The surface this binder had to cover is a groove-like patch on the target, ribosomal RNA large subunit methyltransferase H from Verrucomicrobiota. It mixes greasy side chains with a good number of charged ones, arginines especially. The binder is an 86-residue minibinder. Everything said here about binding was computed by prediction, and none of it was measured at the bench.

The target sequence was: MYRYTVIAVGKMKNRNLAALCEDFTKRLKRSGTFELIELKDGDVESEGERILETLAKRSGARVFAMGEEGKVRSSRALASQLLQLQGQPAVFIIGGAYGLSDAVKQRADELFALSPMTFTHEIARMLVCEQLYRAVSINSGSKYHHD

The starting design was: MNEFSNPEEAQEALEDLYKDAISFMADYYDNGRSAESLKELREALKQAAERADEIEAEYRRLNGGEPNEEVEDLVDRIWFFKALYS

Co-folded model of the target and the binder:
């Protein structure tokens, strides 16, 4: 049984992306615990303080901070990594327009990237939810892949 | 014979296709998720998935027959989108 949290900075202004993101959130909640926490944007330091306060309530979780310098994994590699957590909670942090503070990056257990491609923060938020759902699907033995 | 000049061009086309697939899904939600817009989404995702397979084949040909994990992952993600709405 998994427990995943996504912490994202800023509002999701694109209604289509918000609806798609909510669809993946709903799918994630069917097989485990999932929450998406939206934090108020501001300067990078104030955003970082809010993130760290939120993380303090989730001690024991493995923390992944999103950044372009982070490690890129295939969906199958991510699924394997999440399975190896053996139920340890996982937190994924997506910064605002100016990225994440140094304090947040140092607190994270690792830096994570979705791909070499550059995405807006709204698309990245939706894609993290999608990639988590895909990882759950792979780990459950789902056949949602090409052939 | 050659749609792409090198493996990087094929991978870039696949990345663009993946972004297109995201847009197709978002547009479906914007159009009220009607039966008509669902039919259009299903067709667009089917075509995108088939096109992704074509691009992957070209990538392998240009890459000395060798696969690439990131390319395979993008293809799988597009097929996953298709399956969601099938």
């Amino acid at each position: 049984m998994y427990r995943y949290t996504v912490i994202a900075v800023g509002k999701m202004k694109n209604r289509n992306l918000a609806a798609l993101c909510e669809d993946f959130t709903k799918r994630l909640k069917r097989s485990g615990t999932f929450e998406l926490i939206e934090l108020k944007d501001g300067d990078v330091e104030s955003e970082g303080e809010r993130i760290l306060e939120t993380l303090a309530k989730r001690s024991g979780a493995r923390v992944f901070a999103m950044g372009e310098e982070g490690k890129v994994r295939s969906s199958r590699a991510l699924a394997s990594q999440l399975l190896q957590l053996q139920g340890q909670p996982a937190v994924f942090i997506i910064g605002g327009a100016y990225g994440l503070s140094d304090a947040v990056k140092q607190r994270a257990d690792e830096l994570f990237a979705l791909s070499p491609m550059t995405f807006t923060h709204e698309i990245a938020r939706m894609l993290v939810c999608e990639q988590l759902y895909r990882a759950v699907s792979i780990n459950s033995g789902s056949k949602y892949h090409h052939d | 014979m050659n749609e792409f000049s090198n493996p990087e061009e094929a991978q870039e086309a696949l990345e663009d296709l993946y972004k297109d697939a995201i847009s197709f899904m978002a547009d479906y939600y914007d159009n009220g998720r009607s039966a008509e817009s669902l039919k259009e989404l299903r067709e667009a995702l089917k075509q995108a998935a088939e096109r992704a397979d074509e691009i992957e084949a070209e990538y392998r040909r240009l890459n000395g027959g060798e696969p690439n994990e990131e390319v395979e992952d993008l293809v799988d993600r597009i097929w996953f989108f298709k399956a969601l709405y099938s």

Two binder helices did the work. On helix 1, Y18 and I22 lay against target M117, M126 and L127, while Y29 reached A19, L20 and D23. On helix 3, binder D73 hydrogen-bonded to target S75, R77 formed a salt bridge with E130, and F80 and L84 covered Y133 and its neighbors. Each variant was compared with the reference, meaning the best design so far, and replaced it only if it was predicted to be better.

## Binder positions 29, 69 and 79

The first variant carried three mutations: Y to K at position 29, E to T at position 69 and W to T at position 79. Together they were predicted to be deleterious, and the reference stayed. In the reference, Y29 packed on target A19, L20 and D23 and hydrogen-bonded to D23, E69 hydrogen-bonded to S74, and W79 lay against H146. The variant's predicted complex was too uncertain to read new contacts from. Losing two aromatic rings probably hurt, but the three effects could not be separated.

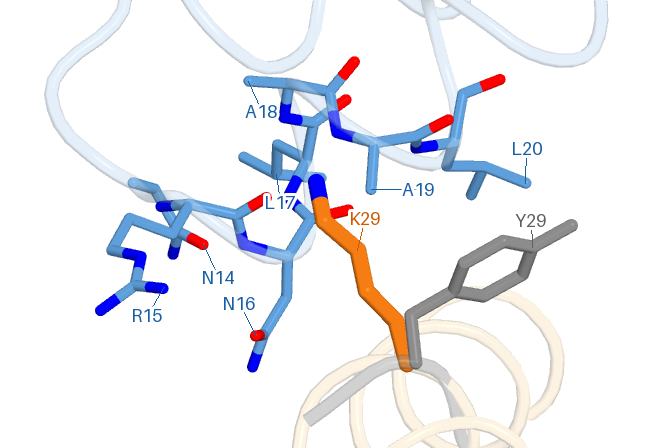
Y to K at binder position 29, laid onto the earlier design's pose, with the old side chain in gray, the new one in orange and target residues including N16, A19 and L20 in blue. Here and below, any dashes link polar atoms that lie close in one sampled model; a bond that most other predictions lack is treated as absent in the text.

## Binder position 77

Next came a single mutation, R to L at position 77. Predicted affinity fell. The arginine had made a salt bridge with target E130 and packed on Q131. Leucine carries no charge to offer that glutamate, which probably explains the loss, although the variant's own placement was not predicted reliably.

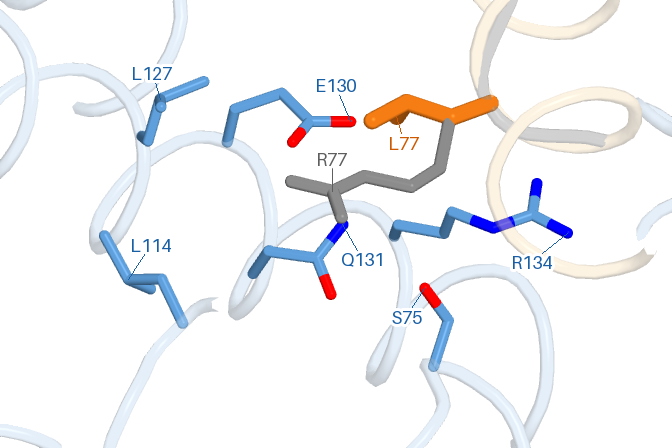
R to L at binder position 77, laid onto the earlier design's pose, near target E130 and Q131.

## Binder positions 19, 25 and 70

This variant combined K to R at position 19, M to N at position 25 and E to N at position 70. The set was computed to be unfavorable, so the reference held. Before the change, K19 sat against target F119, M25 against L20 and E70 against P116. Again no dependable arrangement emerged for the variant. Swapping greasy methionine for polar asparagine beside a leucine is a plausible culprit, but nothing here isolated it.

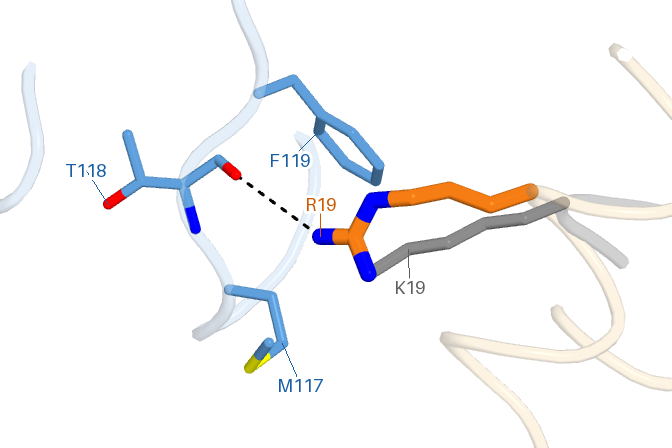
K to R at binder position 19, near target M117, T118 and F119.

## Binder position 30

Here D became G at position 30, near the end of helix 1's contact surface. Predicted affinity rose sharply, and this variant became the reference. D30 had packed on target N16, and the glycine only grazed it. Elsewhere, binder R77 now hydrogen-bonded to Q131 and F80 reached S137, while D76 lost its hydrogen bond to H146. These modest shifts did not account for so large a gain. The aspartate's charge may simply have been poorly matched there.

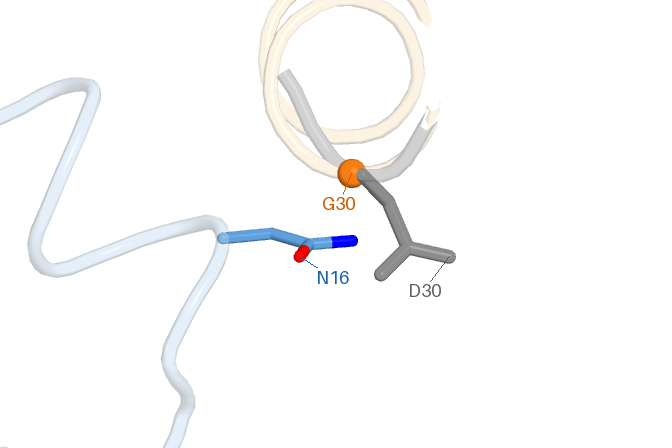
D to G at binder position 30, beside target N16.

## Binder position 81

With the glycine in place, F was changed to W at position 81 on helix 3. The mutation was predicted to be beneficial, and the reference moved again. F81 had packed on target E130. W81 kept that packing and added a hydrogen bond to the same glutamate, something phenylalanine's side chain cannot do. That extra polar contact was the likely reason. Binder Y18 also came to rest on target F119.

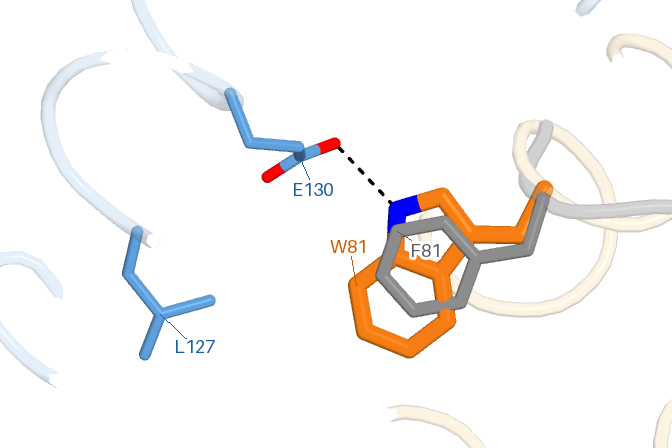
F to W at binder position 81, near target L127 and E130.

## Binder position 77, to histidine

Position 77 was revisited, this time with R to H. The result was predicted to be neutral, and the reference was kept. In the current reference, R77 hydrogen-bonded to the backbone of target L114 and packed on Q131. H77 gave up the L114 bond but hydrogen-bonded to E130 and packed on E130, Q131 and R134. One set of polar contacts seems to have paid for the other, which the earlier leucine could not have done.

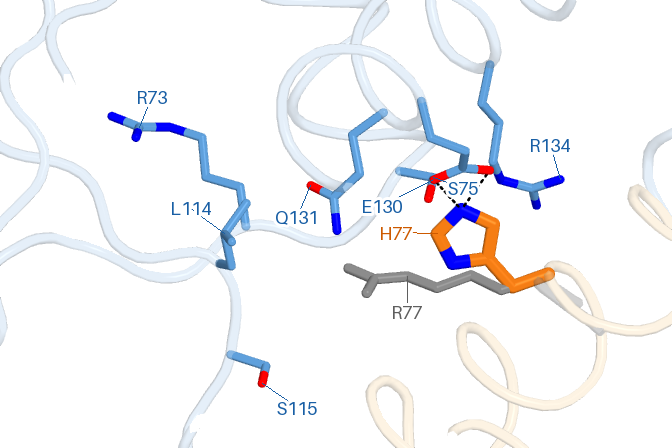
R to H at binder position 77, near target L114, E130, Q131 and R134.

## Binder position 70

A lone mutation took E to A at position 70. Predicted affinity hardly moved, so the reference was unchanged. E70 had packed on target P116, and the small alanine made no lasting contact. Proline offers a carboxylate no charge partner, so that contact was probably worth little. Binder A83 also drew away from Y144 without visible cost.

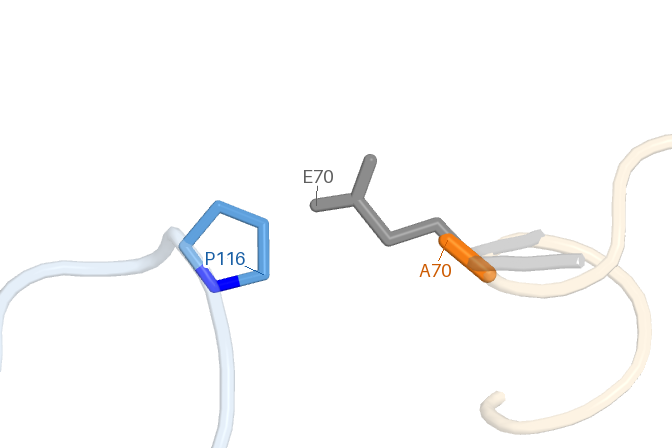
E to A at binder position 70, near target P116.

## Binder positions 69, 77 and 85

Three helix 3 mutations came together: E to D at position 69, R to Y at position 77 and Y to F at position 85. The combination was computed to be highly unfavorable, and it was dropped. The reference had E69 hydrogen-bonded to target S74, R77 bonded to the L114 backbone, and Y85 just grazing L20. The model could not settle where the variant sat. Loss of the positive charge at 77 may have contributed, but histidine had been tolerated there, and the shares of the other two mutations remained unknown.

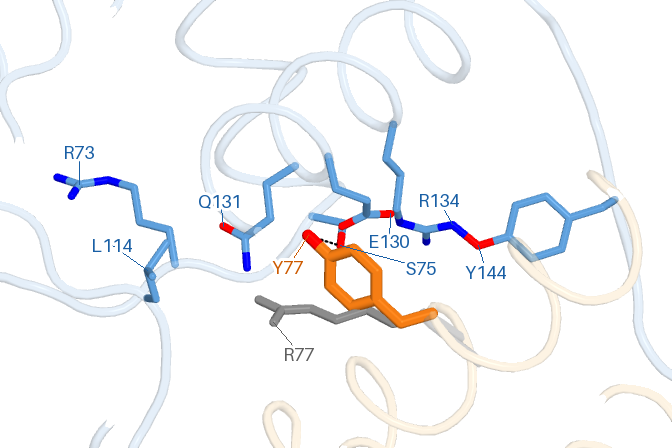
R to Y at binder position 77, near target L114, E130, Q131 and R134.

## Binder positions 22, 73 and 85

The next variant joined I to K at position 22, D to T at position 73 and Y to V at position 85. Predicted affinity fell steeply. I22 had been packed on target M126 and L127, and D73 had hydrogen-bonded to both the side chain and the backbone of S75. No trustworthy pose was available afterward. A charged lysine facing two greasy residues is a poor match and a likely contributor, though the threonine could have mattered as well.

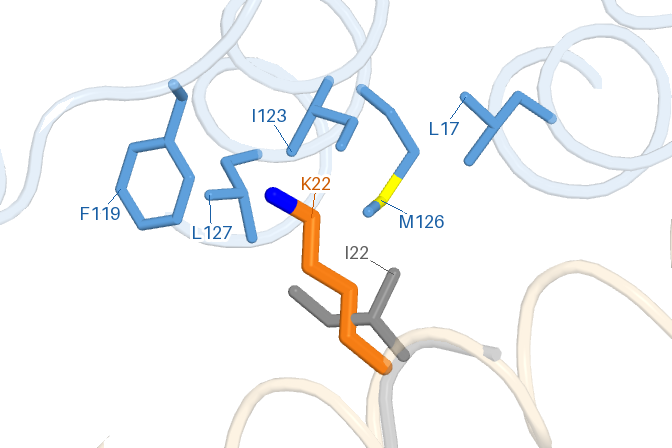
I to K at binder position 22, laid onto the earlier design's pose, near target M126 and L127.

## Binder positions 22, 77 and 80

I to Y at position 22, R to H at position 77 and F to V at position 80 were then tried as a set. They were predicted to be strongly deleterious together. I22 packed on target M126 and L127, and F80 covered Y133, R134, S137 and Y144. The histidine had been neutral alone on this same reference, so suspicion fell on the other two: a bulkier side chain at 22, a smaller one without a ring at 80, or both. The variant's contacts were too uncertain to decide.

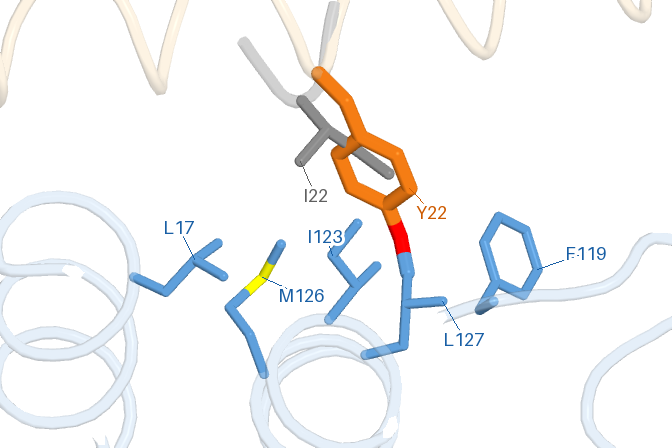
I to Y at binder position 22, near target F119, M126 and L127.

## Binder positions 26, 76 and 83

This variant held A to V at position 26, D to E at position 76 and A to E at position 83. Together they were computed to be favorable, and they were carried forward. V26 kept its packing on target N16 and added L17. E76 left H146 and formed salt bridges with R76 and R134. E83 made no stable contact, where A83 had touched Y144. The new pairing of opposite charges at 76 looks like the clearest benefit, but the credit belongs to the set.

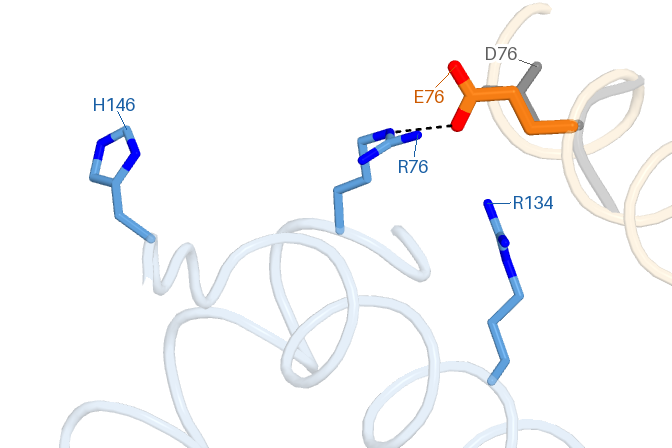
D to E at binder position 76, near target R76, R134 and H146.

## Binder position 5

In a loop away from the interface, S was changed to E at position 5. The mutation was predicted to be neutral, and the reference stayed. Neither side chain held a contact with the target, which fits the result. Small differences appeared elsewhere: binder D53 gained a hydrogen bond to H146, and E76 lost its packing on R76.

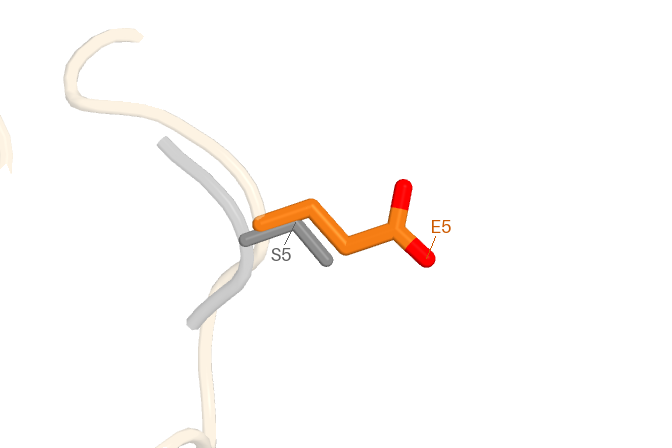
S to E at binder position 5, with no target residue close enough to be drawn.

## Binder positions 70, 76 and 84

Three more helix 3 mutations followed: E to H at position 70, E to Q at position 76 and L to W at position 84. Predicted affinity dropped a long way. H70 still packed on target P116 and added M117, and W84 kept F24 and R27 while adding Y133. At 76, however, the salt bridges to R76 and R134 vanished, leaving only a hydrogen bond from the binder's backbone to R134. Loss of that negative charge was the likeliest cause, though the tryptophan's bulk could not be ruled out.

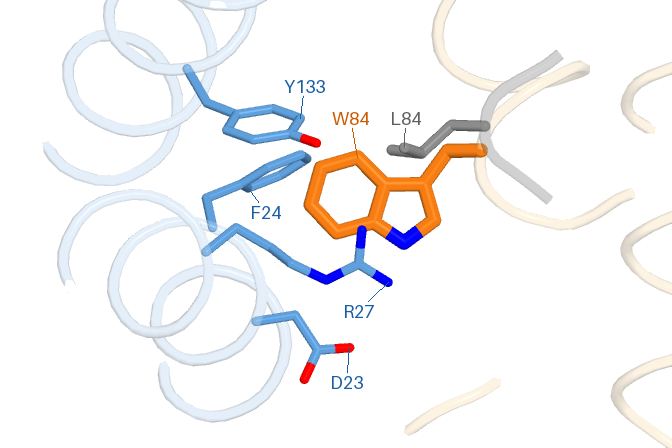
L to W at binder position 84, near target F24, R27 and Y133.

## Binder position 18

Y to F at position 18 removed a single hydroxyl. It was predicted to be neutral, so the reference did not change. Both side chains packed on target M117 and F119, suggesting that the ring did the work and the hydroxyl added little. Binder R77 meanwhile exchanged its bond to the L114 backbone for a salt bridge with E130.

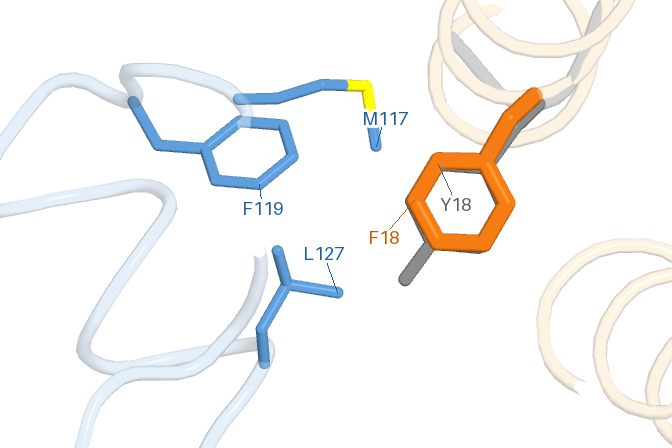
Y to F at binder position 18, near target M117, F119 and L127.

## Binder positions 73, 74 and 80

Here D became N at position 73, L became S at position 74 and F became L at position 80. The trio was computed to be very unfavorable. N73 lost the hydrogen bonds to target S75, S74 on the binder merely brushed M117, and L80 kept R134 but lost Y133 and S137. Each change weakened its own contact, so the fall probably had more than one source.

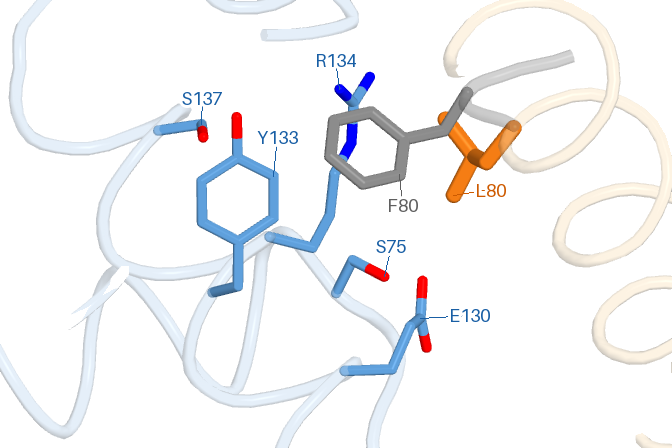
F to L at binder position 80, near target Y133, R134 and S137.

## Binder position 29, to glutamate

Position 29 came back alone, as Y to E. The mutation was predicted to be deleterious. E29 still packed on target A19 and L20 but lost D23, both the packing and the hydrogen bond. Placing a negative charge near an aspartate probably brought repulsion where there had been a bond.

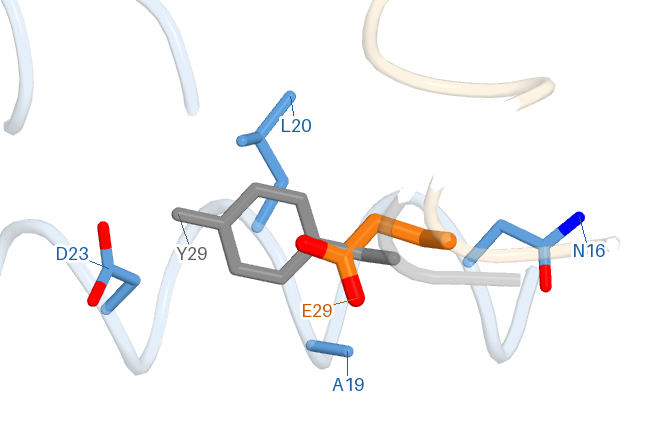
Y to E at binder position 29, near target N16, A19, L20 and D23.

## Binder positions 73, 77 and 80

Finally, D to N at position 73, R to H at position 77 and F to L at position 80 were combined. Predicted affinity again fell heavily, and the reference survived. N73 only skimmed its neighbors, without the bonds to target S75. H77 hydrogen-bonded to Q131, and L80 kept only R134. Since histidine had been neutral alone in an earlier reference, the asparagine, the leucine or both were the likelier cause.

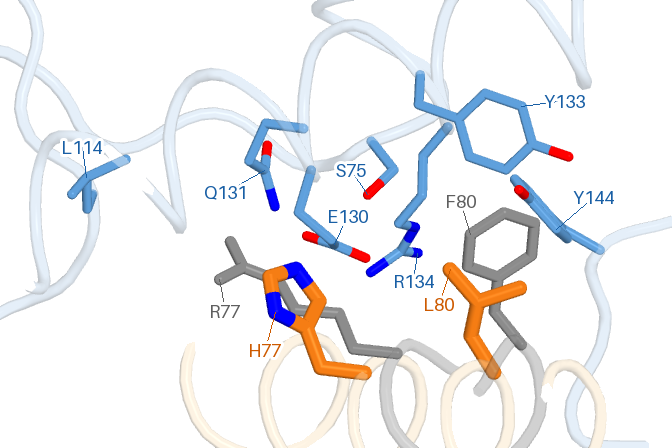
R to H at binder position 77 and F to L at position 80, near target L114, Q131, Y133 and R134.

## Where the design ended

The best design was therefore the variant from the mutations at 26, 76 and 83, built on G30 and W81. Its predicted affinity was far above that of the starting design.

The final sequence was: MNEFSNPEEAQEALEDLYKDAISFMVDYYGNGRSAESLKELREALKQAAERADEIEAEYRRLNGGEPNEEVEDLVERIWFWKELYS

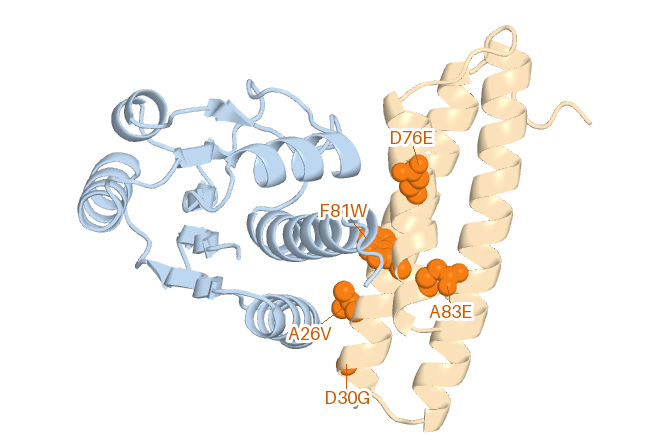
The whole final complex, with the target in pale blue, the binder in pale orange and the side chains that differ from the start as orange spheres.

## What this target wants from a binder

The predictions favored a greasy face on helix 1. Position 22 suited isoleucine against target M126 and L127; lysine and tyrosine there appeared only in losing sets. Position 18 needed an aromatic ring, with or without its hydroxyl. Position 29 favored tyrosine, which could both pack and bond to D23; glutamate alone was worse, and lysine failed in company. Glycine was clearly preferred to aspartate at position 30, for reasons the contacts left open.

On helix 3, the predictions favored acids near the target's serines and arginines. Aspartate at 73 bonded to S75, and glutamate at 76 paired with R76 and R134, though neither was tested alone. Position 77 accepted arginine or histidine, but not leucine. Position 80 appeared to want phenylalanine's full ring, since valine and leucine both came in losing sets, and tryptophan beat phenylalanine at 81. Position 70 was forgiving, at least of alanine.

What to avoid, then, was charge against the greasy patch, a negative charge beside D23, and trimming the contacts around S75 and Y133.